Client: My target is a DUF4402 domain-containing protein from Flavobacterium, and my design is a 64-residue minibinder.

Target: MKKIIYCLFLTAALITSCSSSDDFEVTTPDGFATTPVSGVIYDESFVIGGGTSRAIELNGTSSLYIYLDANVIGCDSEVESPIWISVPATVGTYSRSQGEMTLQFRDVNSDDFEGSLDAEIEIISITETTVKGKVKATGFYEDENNINGTFEVIYCSL

Starting design: MDNLSKAQKIFLLAADQFKYSAVNVLIKSGMKKLTEEDLEKLKKRLEDLIEAAEEVIEEAKENQ

Co-folded model of the target and the binder:
Amino acid sequence: MKKIIYCLFLTAALITSCSSSDDFEVTTPDGFATTPVSGVIYDESFVIGGGTSRAIELNGTSSLYIYLDANVIGCDSEVESPIWISVPATVGTYSRSQGEMTLQFRDVNSDDFEGSLDAEIEIISITETTVKGKVKATGFYEDENNINGTFEVIYCSL
Amino acid sequence: MDNLSKAQKIFLLAADQFKYSAVNVLIKSGMKKLTEEDLEKLKKRLEDLIEAAEEVIEEAKENQ
Repeated sequence: MKKIIYCLFLTAALITSCSSSDDFEVTTPDGFATTPVSGVIYDESFVIGGGTSRAIELNGTSSLYIYLDANVIGCDSEVESPIWISVPATVGTYSRSQGEMTLQFRDVNSDDFEGSLDAEIEIISITETTVKGKVKATGFYEDENNINGTFEVIYCSL
Repeated sequence: MDNLSKAQKIFLLAADQFKYSAVNVLIKSGMKKLTEEDLEKLKKRLEDLIEAAEEVIEEAKENQ
């Protein structure tokens, strides 16, 4: 308890001591960052550089499968990215806690992986070429696996 | 999720991982890039899912 309280007070003091800037938005009221997806994945800093998405219909239900990557990738790229998401292929907001979507963190340097039980995603738009949204998540086993922010990814035909 | 046991959470996560592997196989098959290693990983994720399901089943028997 004392270490947690000390960290919170230090963080609050640093925030109040730092100059604020109107040029930055950290999060919206629902906790999504307004900047591109970033965070930490298996001890490496992650900043989104690109991604792909594919829609697959099974038994009358269409799902969107999204890969987020630190590099620019295309529809012919290897499907081995640090973030994988499964979500309904429709505009809306979805959460893992309601059983509506899934998200996994993957270590691209090994076979290590884990899921998230707190992931939330908004699919803002789906066009013939592009899927836009915002996502936030922490890992189930390692809360140091985390991301938050916006994405814009290529829509690939399957 | 608040009322789920640890075994139930692990089971849900194992099911998610199996889905990842299955979708990966489908996409790689369509790209003509599927490998034997991909199939071995799929089988491993199925084994993990079965083990997680067994823990949930055992927990359910204890609560009868």

How does the design sit?

Consultant: The structures and outcomes we discuss are all computed, not measured. The binder's first helix lies across the target's strands and loops. Binder L13 rests on target G115, L117 and F140, and binder D16 forms a salt bridge with target R96. Further along, binder Y20, V23 and I27 cover a patch including target W84, Y65 and Y67. The second helix reaches target D111 and F113.

Client: True or false: the first trial, K19F, is predicted to favor binding over the starting design.

Consultant: False; it is predicted to disfavor binding, so the start remains the running best. Midway along the first helix, lysine lies against target W84, whereas phenylalanine meets target Y65. The new aromatic contact may be a poor substitute for the flexible chain.

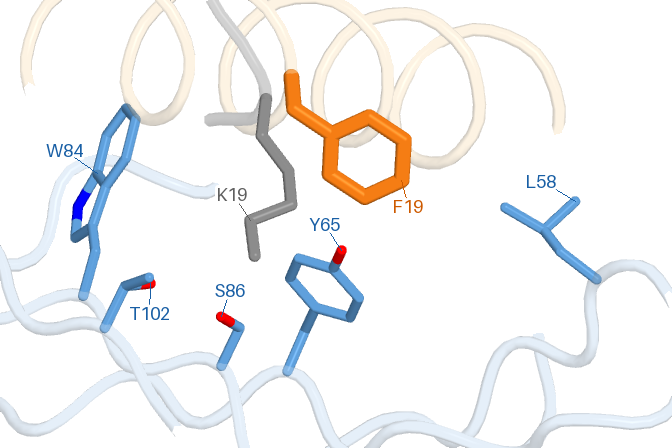
K19F near target Y65 and W84, with the old side chain gray, the new one orange and target residues blue. These views use one predicted model apiece and draw its polar contacts as dashes; the description keeps to bonds found in a majority of the models.

Client: Is the K33L version expected to be a better binder than the running best?

Consultant: No, they're on par, and K33 stays. This loop lysine hydrogen-bonds to the backbone of target D76, while leucine finds no lasting partner. That bond seems to contribute little.

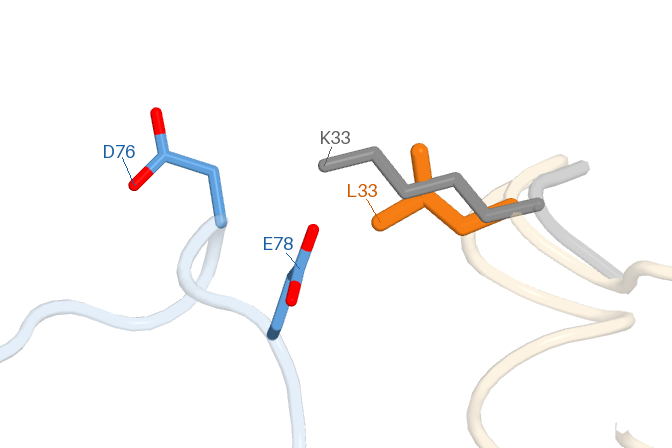
K33L beside target D76 and E78.

Client: Where does K19S with I27W land?

Consultant: Far below the running best in the predictions. Binder K19 touches target W84, and binder I27 fits against target R54, Y67 and V79. The variant cannot be placed reliably. Tryptophan may be too bulky, but neither edit can be blamed alone.

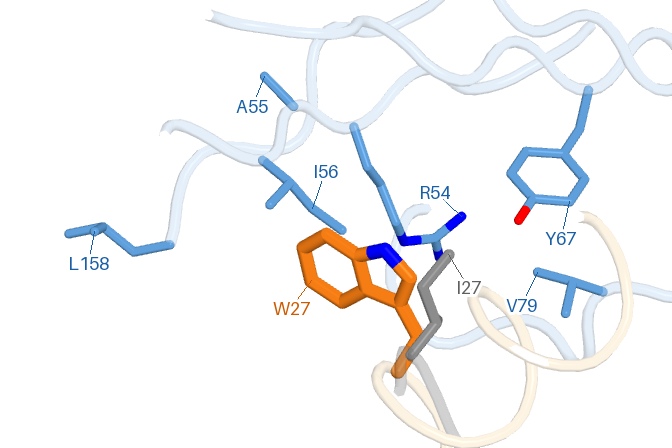
I27W among target R54, I56, Y67 and V79.

Client: True or false: Q17L should favor binding.

Consultant: True, as modelled, and it becomes the running best. Glutamine hydrogen-bonds to target Q104 and touches target F113. Leucine gives up the bond but keeps the ring contact, which plausibly suits its nonpolar surface. Binder I10 also gains contact with target Y141.

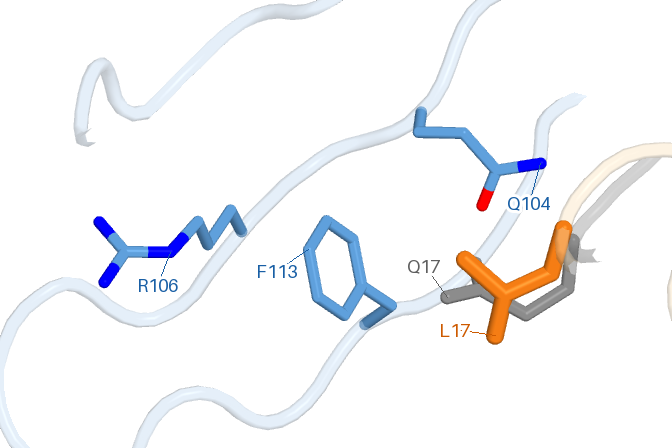
Q17L with target Q104, R106 and F113.

Client: Does adding L13I make a better predicted binder?

Consultant: No, a much poorer one. Both isomers touch target G115, L117 and F140, so the partners alone don't explain it. Isoleucine branches nearer the backbone, which may suit the helix or this surface less well.

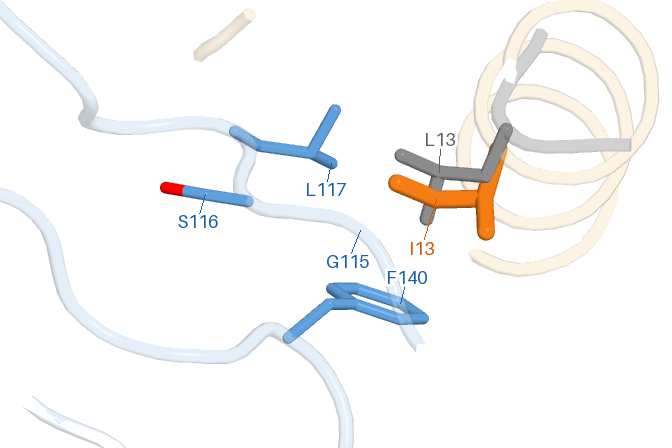
L13I against target G115, L117 and F140.

Client: Where does L13M land?

Consultant: Far below the running best in predicted binding. Methionine keeps leucine's partners, but binder I10 loses target Y141, and binder Y20 loses target Y65 and a hydrogen bond to the target's W84 backbone. The longer, more flexible chain may seat the helix differently.

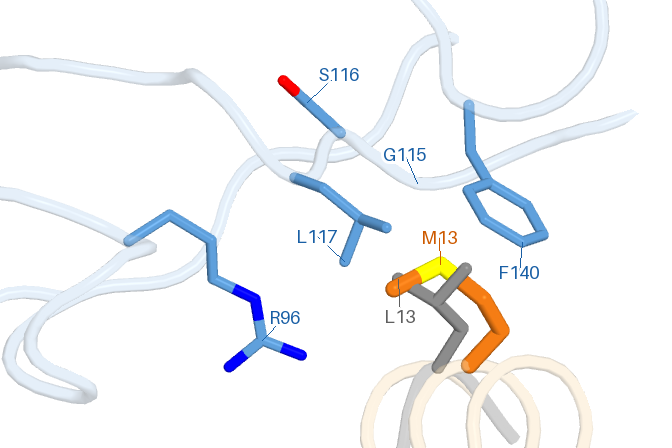
L13M near target R96, G115, L117 and F140.

Client: True or false: D16E with K19G should favor binding.

Consultant: False; the pair is predicted to disfavor it strongly. In the running best, binder D16 pairs with target R96 and touches target T102, while binder K19 now leans on target L58. The variant has no dependable placement. Glutamate's extra length could strain the salt bridge, and glycine could loosen the helix.

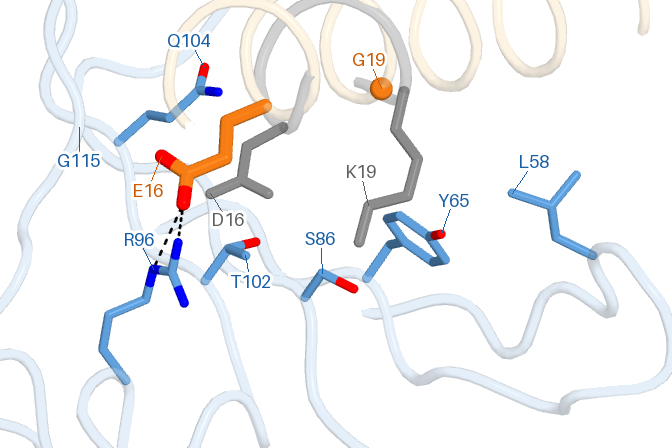
D16E and K19G with target L58, R96 and T102.

Client: Is the version with L12N and R45Y expected to bind better?

Consultant: No, much more poorly. Binder position 12 only grazes target R96 either way. On the second helix, arginine skims target D111 and F113, while tyrosine settles against F113. The loss could reflect asparagine's weak helix preference or the removal of a positive charge near target D111.

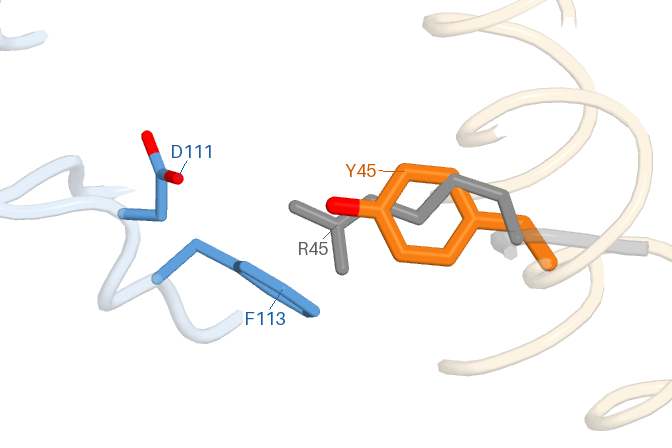
R45Y beside target D111 and F113.

Client: Where does L13F land?

Consultant: Below the running best, as computed. The ring keeps target G115, L117 and F140, but binder M1 loses target L117 and binder I10 loses target Y141. Its bulk may displace these neighbouring contacts.

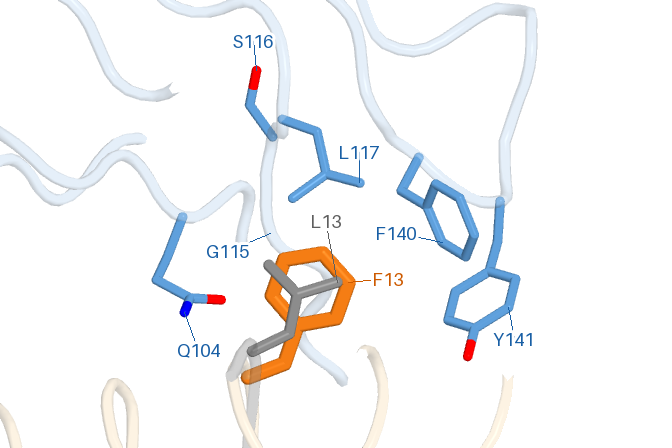
L13F among target G115, L117, F140 and Y141.

Client: True or false: L13F together with V23T should favor binding.

Consultant: False; predicted binding falls sharply. Phenylalanine again keeps leucine's partners, and threonine touches target Y65 as valine does. Since L13F alone costs less, V23T appears to add harm, perhaps by putting a hydroxyl where a methyl suits the ring.

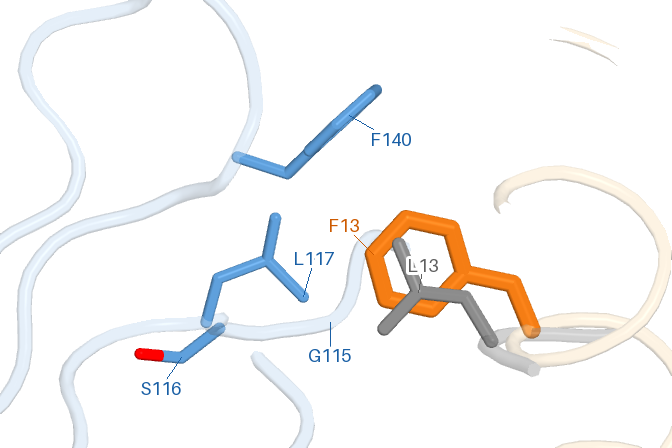
L13F with target G115, S116, L117 and F140.

Client: Is the L17R version a better binder in the predictions?

Consultant: No, a poorer one. Arginine still lies against target F113, but binder I10 loses target Y141. A long, charged chain seems less comfortable here than leucine.

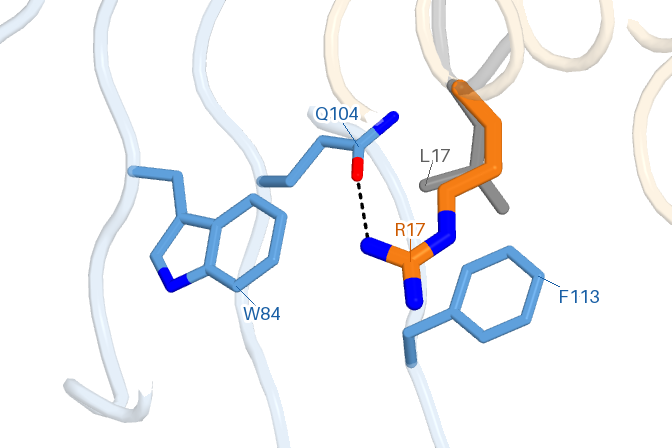
L17R near target W84, Q104 and F113.

Client: Where does D16E with M31E land?

Consultant: Far below the running best, as modelled. Beforehand, binder D16 pairs with target R96, and binder M31, ending the first helix, touches target D76. Afterwards, the binder's placement is uncertain. Target D76 might repel glutamate at 31. Both trials containing D16E lose a reliable pose, which makes it suspect, though neither isolates it.

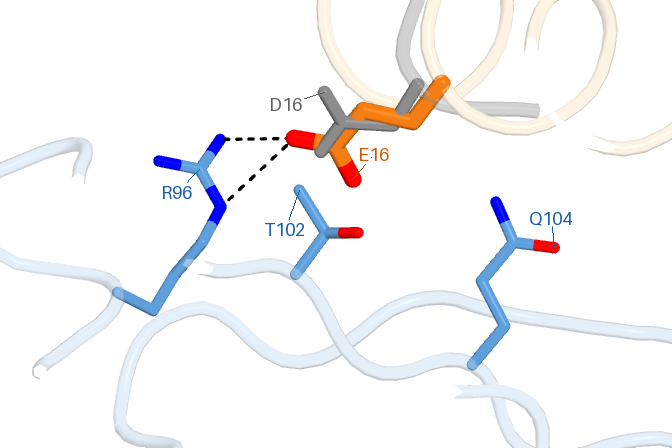
D16E beside target R96, T102 and Q104.

Client: True or false: L26W with M31S should favor binding.

Consultant: False; it is expected to disfavor binding. Tryptophan rests on target I56, which leucine only brushes, but serine gives up methionine's contact with target D76. Binder I27 also loses target R54 and Y67, and binder K33 loses its hydrogen bond. Those losses may outweigh the gain.

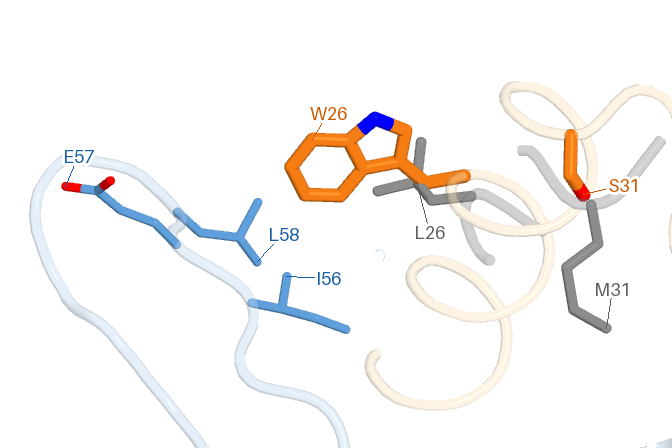
L26W and M31S with target I56, E57 and L58, the old binder overlaid on the new pose.

Client: Does K6R with L17S make a better predicted binder?

Consultant: Yes, and both edits enter the running best. Early in the first helix, arginine reaches target F140, where lysine has no stable contact; its flat, charged end may suit the ring. Serine keeps target F113 and restores the hydrogen bond to target Q104. Either edit, or both, could be responsible.

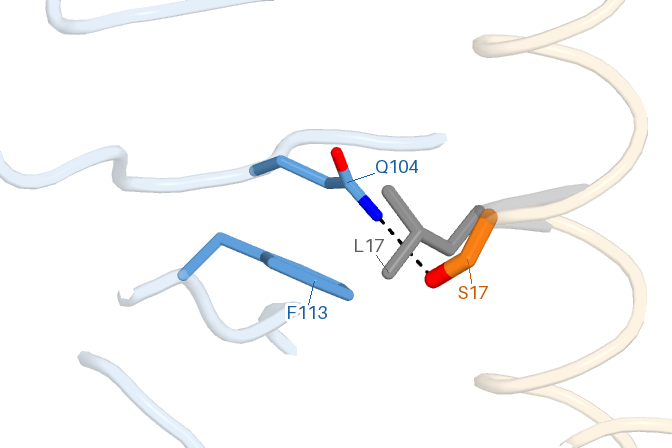
L17S beside target Q104 and F113.

Client: Where does V23R with M31A land?

Consultant: Far below the new running best in predicted binding. Valine sits against target I56 and Y65. Arginine keeps both and hydrogen-bonds to target Y67, but approaches target R54, which probably repels it. Alanine loses methionine's contacts with target D76 and S77. The binder shifts, and its I27 leaves target R54, Y67 and V79.

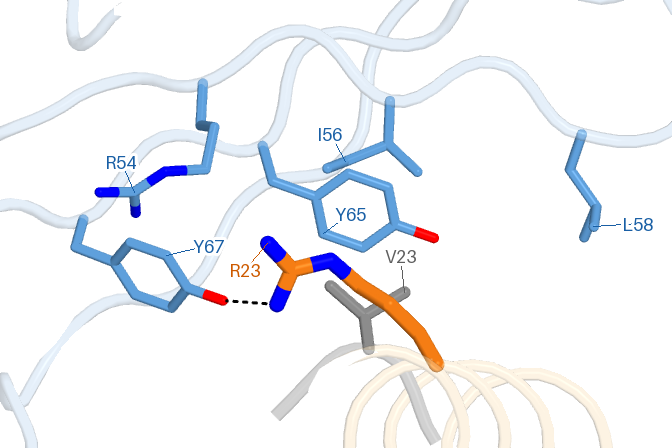
V23R among target R54, I56, Y65 and Y67.

Client: True or false: Y20F with E36I should favor binding.

Consultant: True in the predictions, and both are carried forward. Tyrosine hydrogen-bonds to target T102 and the backbone at target W84, S86 and T102. Phenylalanine loses those bonds, keeps the packing against target Y65, W84, I85, S86, T102 and Q104, and adds L103. Burying the hydroxyl may cost more than its bonds repay. Binder position 36, on the second helix, makes no lasting target contact either way, but E36I could still contribute.

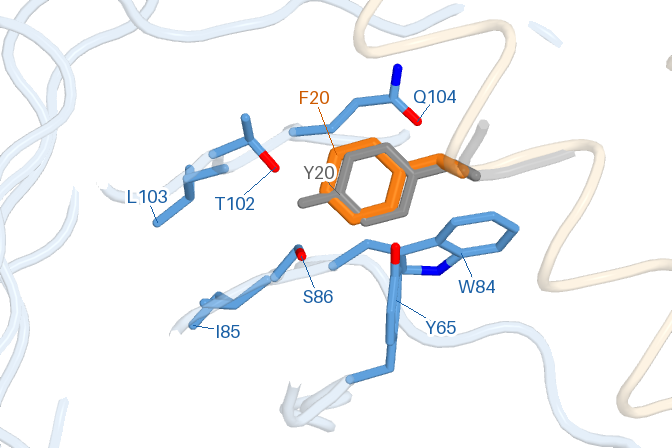
Y20F surrounded by target Y65, W84, S86, T102, L103 and Q104.

Client: Which design is best overall?

Consultant: The one carrying K6R, Q17S, Y20F and E36I relative to the start. Its predicted binding is far better, and its interface is modelled with confidence.

Final design: MDNLSRAQKIFLLAADSFKFSAVNVLIKSGMKKLTIEDLEKLKKRLEDLIEAAEEVIEEAKENQ

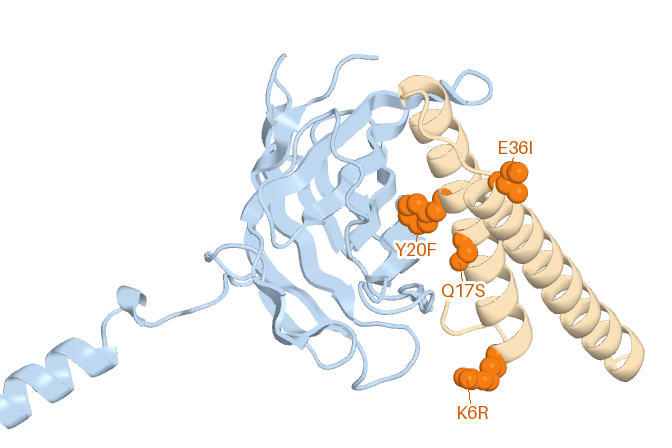
The final complex, with the target pale blue, the binder pale orange and side chains differing from the start as orange spheres.

Client: What does this target want from a binder?

Consultant: The predictions favor a closely fitted first helix. At binder position 13, leucine suits target G115, L117 and F140 better than isoleucine, methionine or phenylalanine. At 17, beside target F113, they favor leucine over glutamine or arginine.

Paired edits give less certain support for arginine at binder position 6 against target F140, aspartate at 16 facing target R96, and serine at 17 bonding to target Q104. They likewise favor phenylalanine at 20 by target W84, compact nonpolar side chains at 23 and 27 over target Y65 and Y67, and methionine at 31.

They argue against phenylalanine at 19 and suggest avoiding poor helix formers, positive charge near target R54 and negative charge near target D76.